Problems and solutions: an antibody Fv against a DUF2171 domain-containing protein

How can one antibody surface satisfy greasy patches, opposite charges and histidines that lie side by side? That is the problem posed here by a DUF2171 domain-containing protein from Myxococcota. The binder is an antibody Fv, with a heavy chain (HC) and a light chain (LC). Every structure, gain, loss and tie described below is a computed estimate, not a laboratory measurement.

Target sequence: MQVGDQVYLKEGGTMFGAVRAVHAHGLQIYVENSGDFDVKAEAVAAVHDGKVLLNPEKLGPALRTAISHAHRAEEAR
Starting HC and LC: VH: QVQLVQSGGEVKKPGASVKVSCKASGYTVTDIGISWVRQAPGQGLEWMGWIYFNSGLTNYEQKFQGRVTMTTDTSTGTAYMELRSLTSDDTAVYYCARLMTTDDYDVWESGMDVWGQGTTVTVSS VL: DIQLTQSPDSLAVSLGERATINCKSSQSLLYDNDGKNYLAWYQQKPGQPPKLLIYWASTRESGVPDRFSGSGSGTDFTLTISSLQAEDVAVYYCQQDLELPFTFGGGTKVDIK

Structure prediction before any mutation:
Amino acid sequence: MQVGDQVYLKEGGTMFGAVRAVHAHGLQIYVENSGDFDVKAEAVAAVHDGKVLLNPEKLGPALRTAISHAHRAEEAR
Amino acid sequence: QVQLVQSGGEVKKPGASVKVSCKASGYTVTDIGISWVRQAPGQGLEWMGWIYFNSGLTNYEQKFQGRVTMTTDTSTGTAYMELRSLTSDDTAVYYCARLMTTDDYDVWESGMDVWGQGTTVTVSS
Amino acid sequence: DIQLTQSPDSLAVSLGERATINCKSSQSLLYDNDGKNYLAWYQQKPGQPPKLLIYWASTRESGVPDRFSGSGSGTDFTLTISSLQAEDVAVYYCQQDLELPFTFGGGTKVDIK
């Protein structure tokens, strides 16, 4: 898991951000249109080939909202 | 009620490998992180790395890169640390320790709150 | 890597008196986003694993007696035992977990004078 890895909620899903930093207990991610969020390592479901998958059940409400805003066309309403 | 129980002590020759187990009990292990920390005789504590059960995500201290492999078996709740190419400098007590967890999504945890009993590894010629 | 320097290396304190242990970090342990200092304190008795006493510099772990307290911020931290008991004879370690790799101080041995 490295800075710049692409961030997803599921295999084959749409990228919503990238890894900004790796911390002792998790990572900081950039979320498109919303800025930076801290994510605990326990919320990481898988890491492979420059991709980080997050478990949405382990994410807080603010981050889940930010992810929905990363796909603004779907949220414009 | 949370316990980490480690495998028994081992005596090894230089150049061999050792694999220490750490069985977690008293909780669901799917989302926990385990650090491995060693202590040479009469010396301080040295962090080796951590692993998370659910993702298999690891981070190794640079000095152990290439010699250490940490794995988990989520079906048994057991973490493993394998150290290869042993030398006498690897003689130590090896601990596993649970990384603290909280339900607060916005705050990093600090500290290792549950420790195994330690596994003595002796490397002698 | 973040280096931690503990002082003193050892100290002897009379029963019931105050013991003070210092830990200095080579860089700030304050995480601006949450305002917490990522420093922990451990107690280790001979033949036993370390035991967590304090995390986030000043938060006492459950079951740790009130006589143990942590203070400090940034680079300078202190563990205080307000009234030393016989069972407090141990080696004490500070540890940072702001950045990988996790690092420990060299330890401070506390004995009864």

Residues are numbered sequentially along each chain shown. On the target, A24, L27, V39, A45 and V47 offer nonpolar surface, K40 and K58 carry positive charge, D38 and E42 carry negative charge, and H23 and H25 add polar rings. Each mutant below is compared with the running best, which at first is the starting design. A mutant replaces it only when it is predicted to do better.

1. Problem: Estimate whether HC N54W in CDR-H2, combined with LC D97W in CDR-L3, improves, impairs or maintains binding.
Solution: Likely impairs, so the starting design remains the running best. HC N54 lies near target E42, V44 and A45 without firm contact, and W54 does no better, staying loosely near V44 and A45. LC W97 still rests against H25 and adds a backbone H-bond to it. Meanwhile, the side chain of HC W50 loses its H-bond to the backbone of A24. Perhaps two bulky rings disturb neighboring contacts, but the pair cannot be separated.

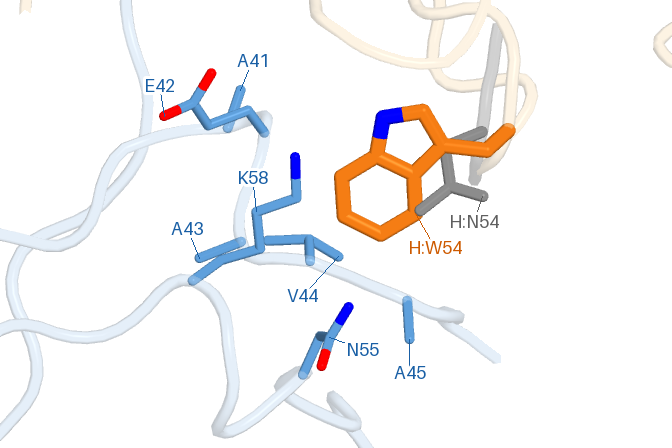
Close-up of HC N54W, with the old side chain in gray, the new one in orange and target residues including E42, V44 and A45 in blue. Throughout, dashed lines are the polar contacts of just the one model drawn; the text goes by what most predictions agree on, which may be fewer bonds.

2. Problem: How should the mutant with LC Y31A (CDR-L1) and LC D97V (CDR-L3) be ranked against the running best in binding the target?
Solution: Below the reference, by prediction, and it is set aside. LC Y31 rests against target H23 and H-bonds to D38; A31 has no steady contact. LC V97 gives up the side-chain contact of D97 with H25 but makes a backbone H-bond there. HC T102 also loses its side-chain H-bond to K40, and HC W108 loses G26 and V39. A likely reason is that alanine has neither the ring nor the hydroxyl of tyrosine, though D97V may contribute.

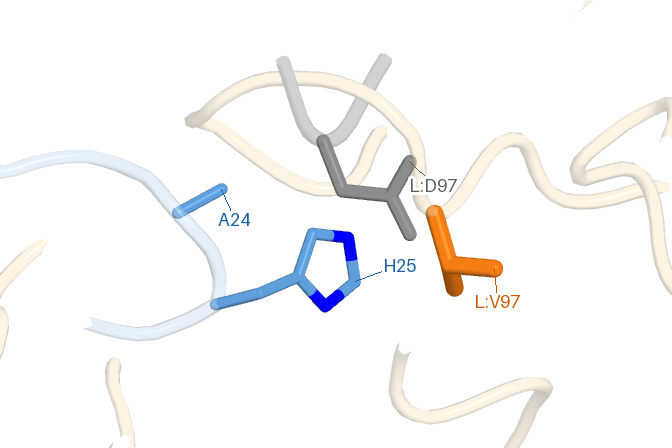
Close-up of LC D97V beside target residues A24 and H25.

3. Problem: Would you expect HC I32L (CDR-H1) together with HC T102N (CDR-H3) to loosen this binder's hold on the target?
Solution: No, it is predicted to tighten it, and both mutations enter the running best. Neither I32 nor L32 steadily touches the target. N102 keeps what T102 has: one H-bond to K40 from its backbone and another from its side chain. Elsewhere, the HC N54 side chain gains an H-bond to the backbone of V44. Asparagine is polar, so it plausibly suits the lysine, but the contacts do not show which mutation brings the gain.

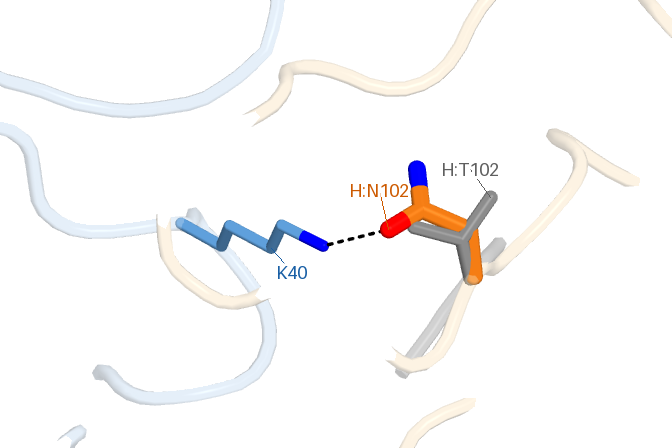
Close-up of HC T102N beside target residue K40.

4. Problem: Would the LC F102M mutant, changed in CDR-L3, outcompete the running best for the target?
Solution: Yes, plausibly it would, and M102 is carried forward. F102 touches target A24 and H25; M102 keeps only A24. Around it, HC W108 gains contact with L27 and a side-chain H-bond to the backbone of V39, while LC Y31 now also touches D38. Against that, HC N54 loses its H-bond to V44, HC S55 its contact with V44, and HC V107 its backbone H-bond to K40. The mutation stands alone, so the predicted gain is its own; a slimmer nonpolar side chain may simply fit better beside small A24.

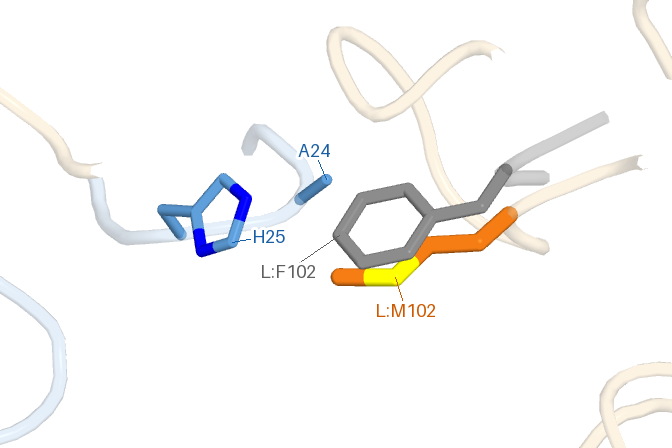
Close-up of LC F102M beside target residues A24 and H25.

5. Problem: Estimate whether LC L98W in CDR-L3 improves, impairs or maintains binding.
Solution: Likely maintains, and the running best keeps L98. The backbone of residue 98 stays H-bonded to the backbone of target A24 whichever side chain is present. W98 adds contact with H23, but LC L100 loses its own contact with that histidine. HC T101 also gains an H-bond to E42. The extra aromatic surface seems largely to replace a contact already available.

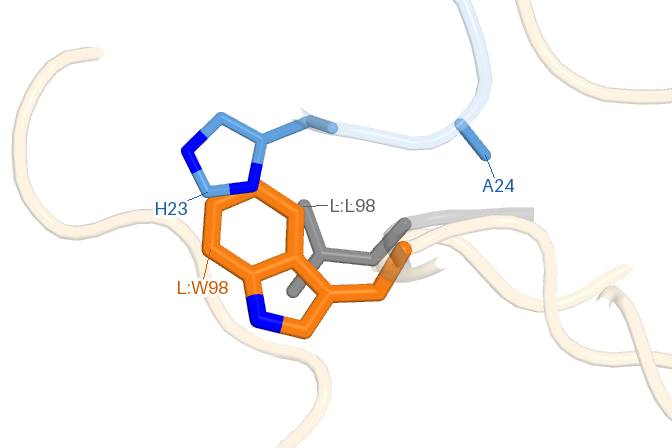
Close-up of LC L98W beside target residues H23 and A24.

6. Problem: How should the mutant with HC D31K (CDR-H1) and HC Y52F (CDR-H2) be ranked against the running best?
Solution: Below the reference, by prediction, so neither mutation is kept. D31 forms a salt bridge with target K58, although it also lies close to E42, which has the same charge. K31 makes only loose approaches to both. F52 still rests against A41 and E42, just as Y52 does. The likelier cause is the charge reversal, which puts lysine opposite lysine, but the tyrosine's lost hydroxyl cannot be excluded.

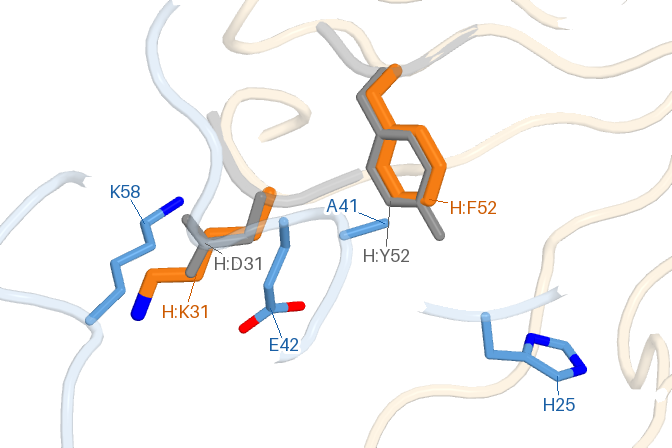
Close-up of HC Y52F and HC D31K beside target residues H25, A41, E42 and K58.

7. Problem: Would you expect HC L57D (CDR-H2) with HC Y105D (CDR-H3) to loosen this binder's hold on the target?
Solution: Yes, it loosens it, and the predicted loss is large; the running best is unchanged. L57 covers target M1, V44 and V47. D57 gains a side-chain H-bond to the backbone of M1 but loses V44. Y105 touches K58, L59 and G60, whereas D105 keeps only L59. HC S55 swaps A45 for V44, HC Y52 loses E42, and HC L99 and LC N33 gain contacts with H25 and D38. Small, charged aspartates are probably poor substitutes for larger side chains over this partly greasy surface, but the share of each is unknown.

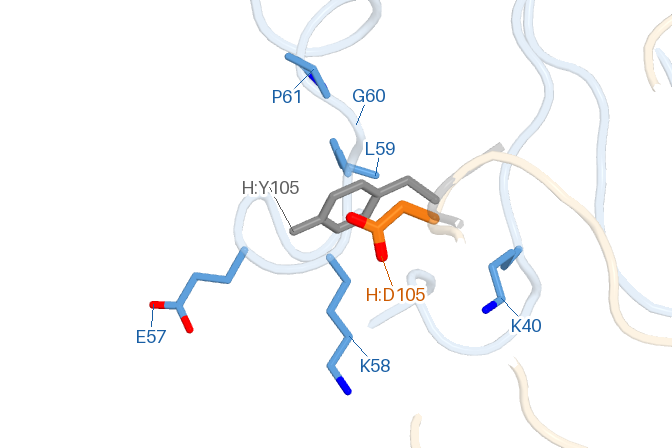
Close-up of HC Y105D beside target residues including K58, L59 and G60.

8. Problem: Would the LC M102W mutant, altered in CDR-L3, outcompete the running best for the target?
Solution: No, plausibly it would lose, so M102 stays. W102 touches both target A24 and H25, where M102 touches A24 alone. HC S55 regains V44, HC V107 its backbone H-bond to K40, and HC W108 contact with V39. In exchange, W108 loses its side-chain H-bond to the backbone of V39, HC L57 loses V47 and LC Y31 loses contact with D38. More contact at position 102 does not help here, perhaps because the large ring costs its neighbors their places.

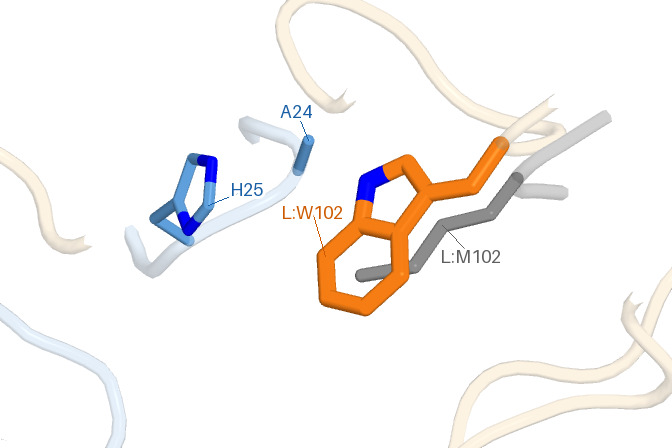
Close-up of LC M102W beside target residues A24 and H25.

9. Problem: Estimate whether HC S55T (CDR-H2) and LC L98S (CDR-L3) together improve, impair or maintain binding.
Solution: Likely impair, and both are dropped. T55 keeps the contact of S55 with target A45. S98, however, loses the backbone-to-backbone H-bond with A24 and only skims V22, H23 and A24. HC E109 loses its backbone H-bond to H25, LC E99 its H-bond to H23, and HC W108 its contact with H25. New contacts from HC L99 to H25, LC Y31 to Q28 and LC Y38 to H23 do not make up for this. Small, polar serine may hold the loop less well than leucine, though the pair is untested separately.

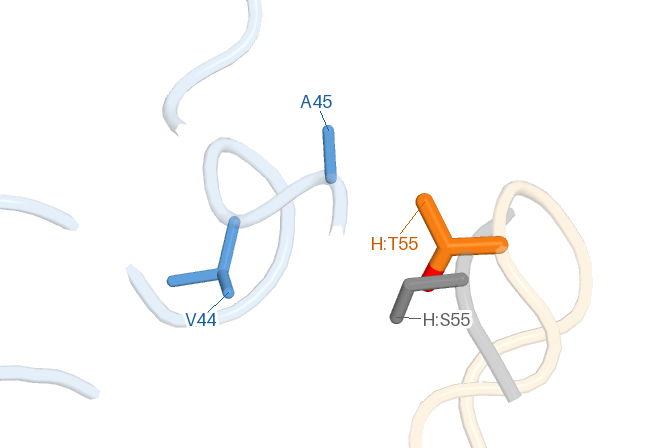
Close-up of HC S55T beside target residues V44 and A45.

10. Problem: How should the mutant with HC Y105D (CDR-H3) and LC L100M (CDR-L3) be ranked against the running best?
Solution: Below the reference, by prediction, and the running best stands. Y105 touches target K58, L59 and G60; D105 keeps K58 and L59 but loses G60. LC L100 covers H23 and A24, while M100 retains only A24. HC W108 also lets go of H25. Replacing a large aromatic side chain with a small charged one is a plausible cause, but L100M may share the blame.

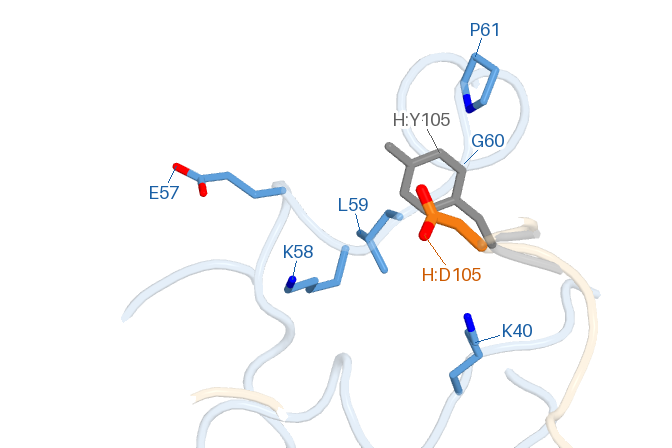
Close-up of HC Y105D beside target residues including K58, L59 and G60.

11. Problem: Would you expect HC D104N in CDR-H3 to loosen this binder's hold on the target?
Solution: No, the hold is predicted to be unchanged, and D104 remains. Both D104 and N104 make a backbone H-bond to target K40. Because that bond does not come from the side chain, removing the negative charge appears to matter little, even with a lysine as the partner.

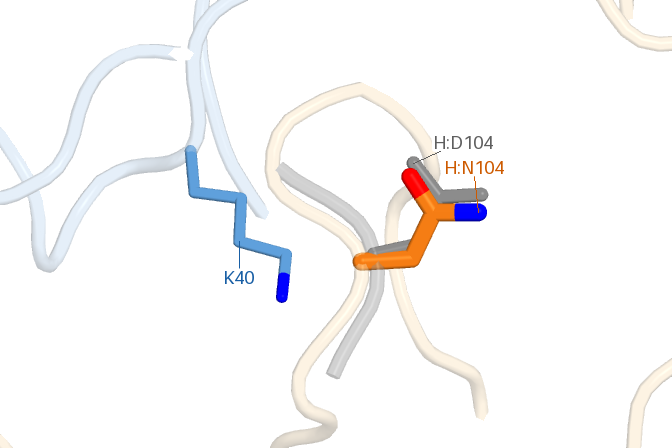
Close-up of HC D104N beside target residue K40.

12. Problem: Would the LC Y31F mutant, changed in CDR-L1, outcompete the running best for the target?
Solution: No, plausibly it would lose, so Y31 is retained. Y31 both touches target D38 and H-bonds to it; F31 keeps the touch but has no hydroxyl to form the bond. Nearby LC N33 gains an H-bond and contact with D38, yet the prediction still falls. As this is a single mutation, the result points to the hydroxyl itself as useful beside the acidic D38.

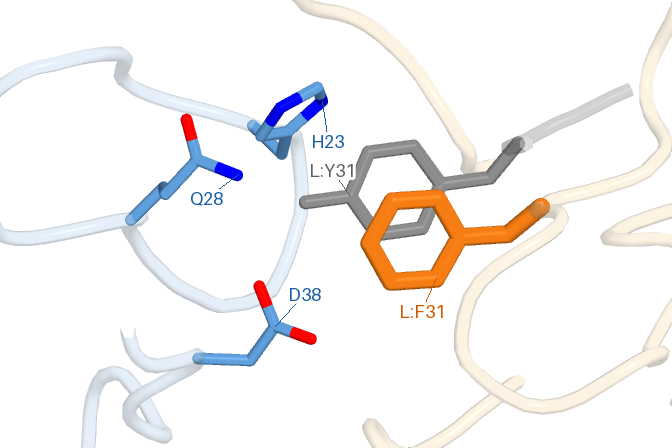
Close-up of LC Y31F beside target residues H23, Q28 and D38.

13. Problem: Estimate whether HC S55A (CDR-H2) and HC Y105F (CDR-H3) together improve, impair or maintain binding.
Solution: Likely maintain, with the running best left as it was. A55 still touches target A45, and F105 still covers K58, L59 and G60 as Y105 does. The only contact lost is between HC L57 and V47. Both mutations remove a hydroxyl, and neither hydroxyl appears to be needed, although opposing small effects could cancel.

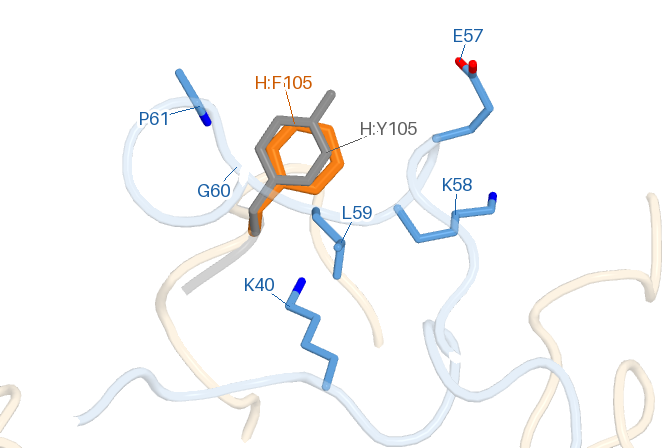
Close-up of HC Y105F beside target residues including K58, L59 and G60.

14. Problem: How should the mutant with HC T30D (CDR-H1) and HC Y105P (CDR-H3) be ranked against the running best?
Solution: Above the reference, by prediction, and both mutations are carried forward. Neither T30 nor D30 has a steady target contact. P105 stays against target L59 and G60 but releases K58. Elsewhere, HC T101 gains an H-bond to E42, LC N33 one to D38, and LC Y38 touches H25. Proline's compact, nonpolar side chain may suit L59 and G60, but the contacts cannot say how much T30D adds.

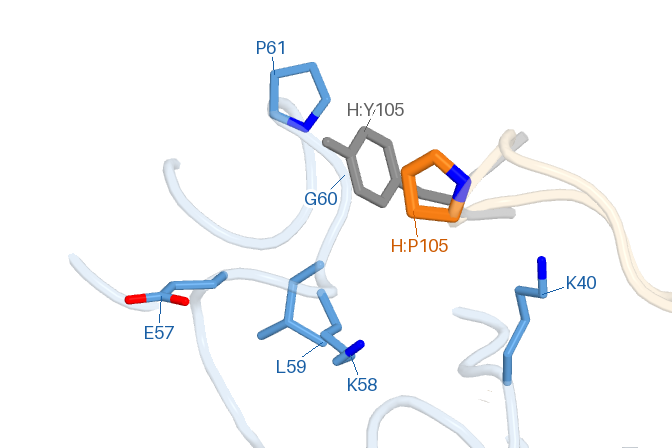
Close-up of HC Y105P beside target residues including K58, L59 and G60.

15. Problem: Would you expect HC M100R (CDR-H3) with LC L29V (CDR-L1) to loosen this binder's hold on the target?
Solution: No, the hold is predicted to be unchanged, and neither mutation is adopted. No steady target contact exists at either position, before or after. Even the new positive charge of R100 finds no partner, which fits the flat result.

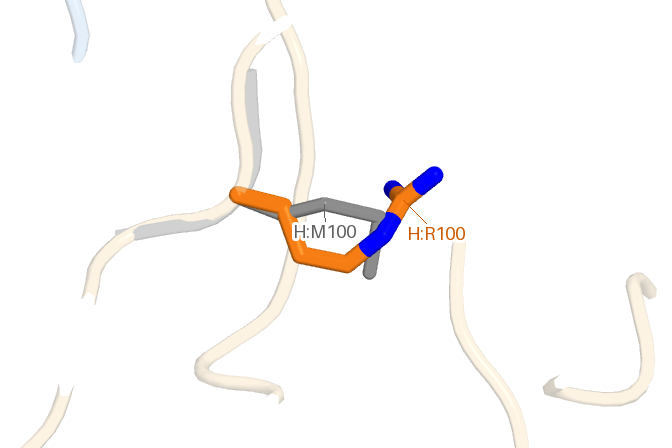
Close-up of HC M100R, where no target residue is close enough to be drawn.

16. Problem: Would the mutant with HC T28S (CDR-H1) and HC T101S (CDR-H3) outcompete the running best for the target?
Solution: Plausibly not; they look evenly matched, and the running best keeps both threonines. Position 28 has no steady contact with either residue. S101 preserves the H-bond that T101 makes to target E42. Serine and threonine share a hydroxyl, so the small loss of bulk seems tolerable here.

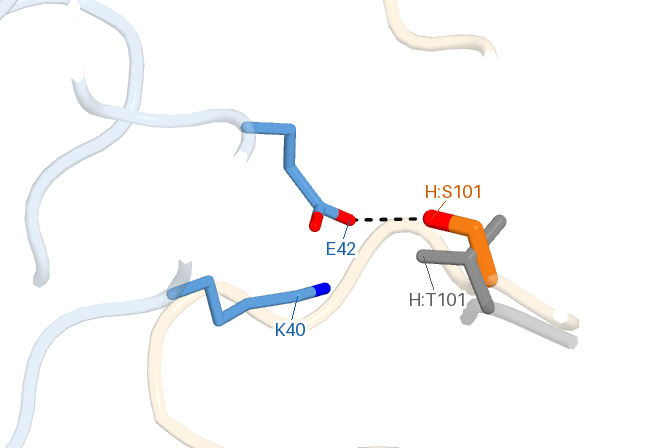
Close-up of HC T101S beside target residues K40 and E42.

17. Problem: Estimate whether HC Y52L (CDR-H2) and LC Y31G (CDR-L1) together improve, impair or maintain binding.
Solution: Likely impair, and by a large margin, so both tyrosines stay. HC Y52 rests against target A41 and E42; L52 keeps only A41. LC Y31 touches H23 and D38 and H-bonds to D38; G31 has no steady contact. HC T101 loses its H-bond to E42, LC Y38 its contact with H25, and LC D97 its backbone H-bond to H25. LC N33 gains contact with D38, while HC D31 now sits near like-charged E42. Losing two aromatic side chains at once is the plausible cause, without a way to divide it.

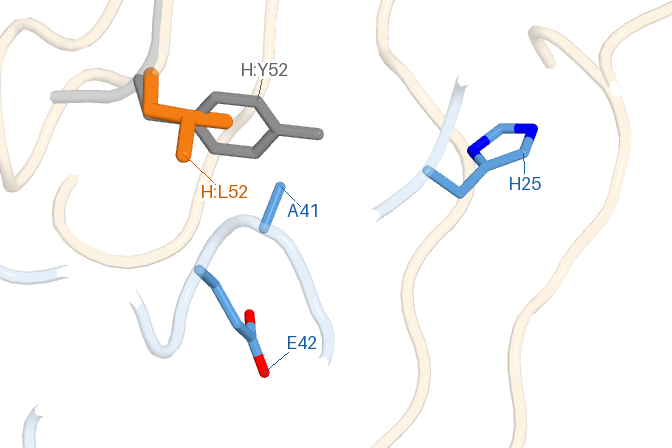
Close-up of HC Y52L beside target residues H25, A41 and E42.

18. Problem: How should the LC D34S mutant, changed in CDR-L1, be ranked against the running best?
Solution: Level with the reference, by prediction, and D34 is kept. Neither D34 nor S34 steadily touches the target. LC Y31 loses contact with H23 and LC Y38 with H25, yet the estimate barely responds; the contacts do not explain why.

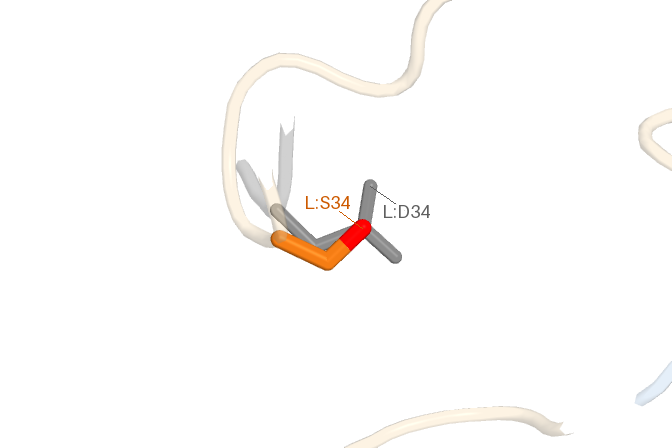
Close-up of LC D34S, where no target residue is close enough to be drawn.

The overall best is the mutant from problem 14, which joins HC T30D, I32L, T102N and Y105P with LC F102M. It is predicted to be far better than the starting design, and its interface is modelled with confidence.

Final HC and LC: VH: QVQLVQSGGEVKKPGASVKVSCKASGYTVDDLGISWVRQAPGQGLEWMGWIYFNSGLTNYEQKFQGRVTMTTDTSTGTAYMELRSLTSDDTAVYYCARLMTNDDPDVWESGMDVWGQGTTVTVSS VL: DIQLTQSPDSLAVSLGERATINCKSSQSLLYDNDGKNYLAWYQQKPGQPPKLLIYWASTRESGVPDRFSGSGSGTDFTLTISSLQAEDVAVYYCQQDLELPMTFGGGTKVDIK

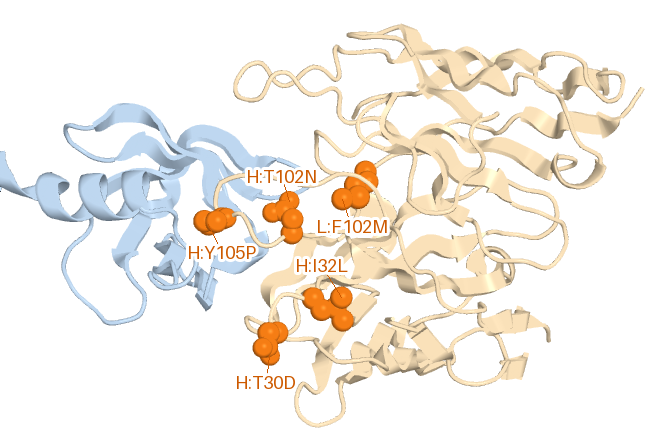
The whole final complex, with the target in pale blue, the binder in pale orange and the side chains that differ from the start as orange spheres.

What, then, does this target want from a binder? On the light chain, the predictions favor tyrosine at position 31, whose ring meets H23 and D38 and whose hydroxyl bonds to D38; phenylalanine alone is predicted to cost binding, and mutants carrying alanine or glycine there also fall. At LC 102, beside A24, they favor methionine over phenylalanine and tryptophan. At LC 98, leucine and tryptophan both keep the backbone bond to A24, whereas serine loses it in a paired mutant.

On the heavy chain, position 102 wants a polar side chain for K40, and asparagine appears in the better design, though alongside I32L. Position 104 serves K40 through its backbone, so aspartate and asparagine look interchangeable. Position 101 wants a hydroxyl for E42. At 105, against L59 and G60, proline appears in the best design, tyrosine and phenylalanine look similar, and aspartate is best avoided; every one of these comparisons involves a second mutation. The same caution applies to keeping a negative charge at 31 for K58, a tyrosine at 52 for A41 and E42, and a nonpolar side chain at 57 for V44 and V47. HC W108 spans the center from H23 to K40, but it is never mutated, so its importance is inferred from contacts alone.

The broader lesson is to match charge and polarity where the target offers them, keep nonpolar side chains over its greasy patches, and not assume that a bigger ring or an extra contact will be predicted to bind better.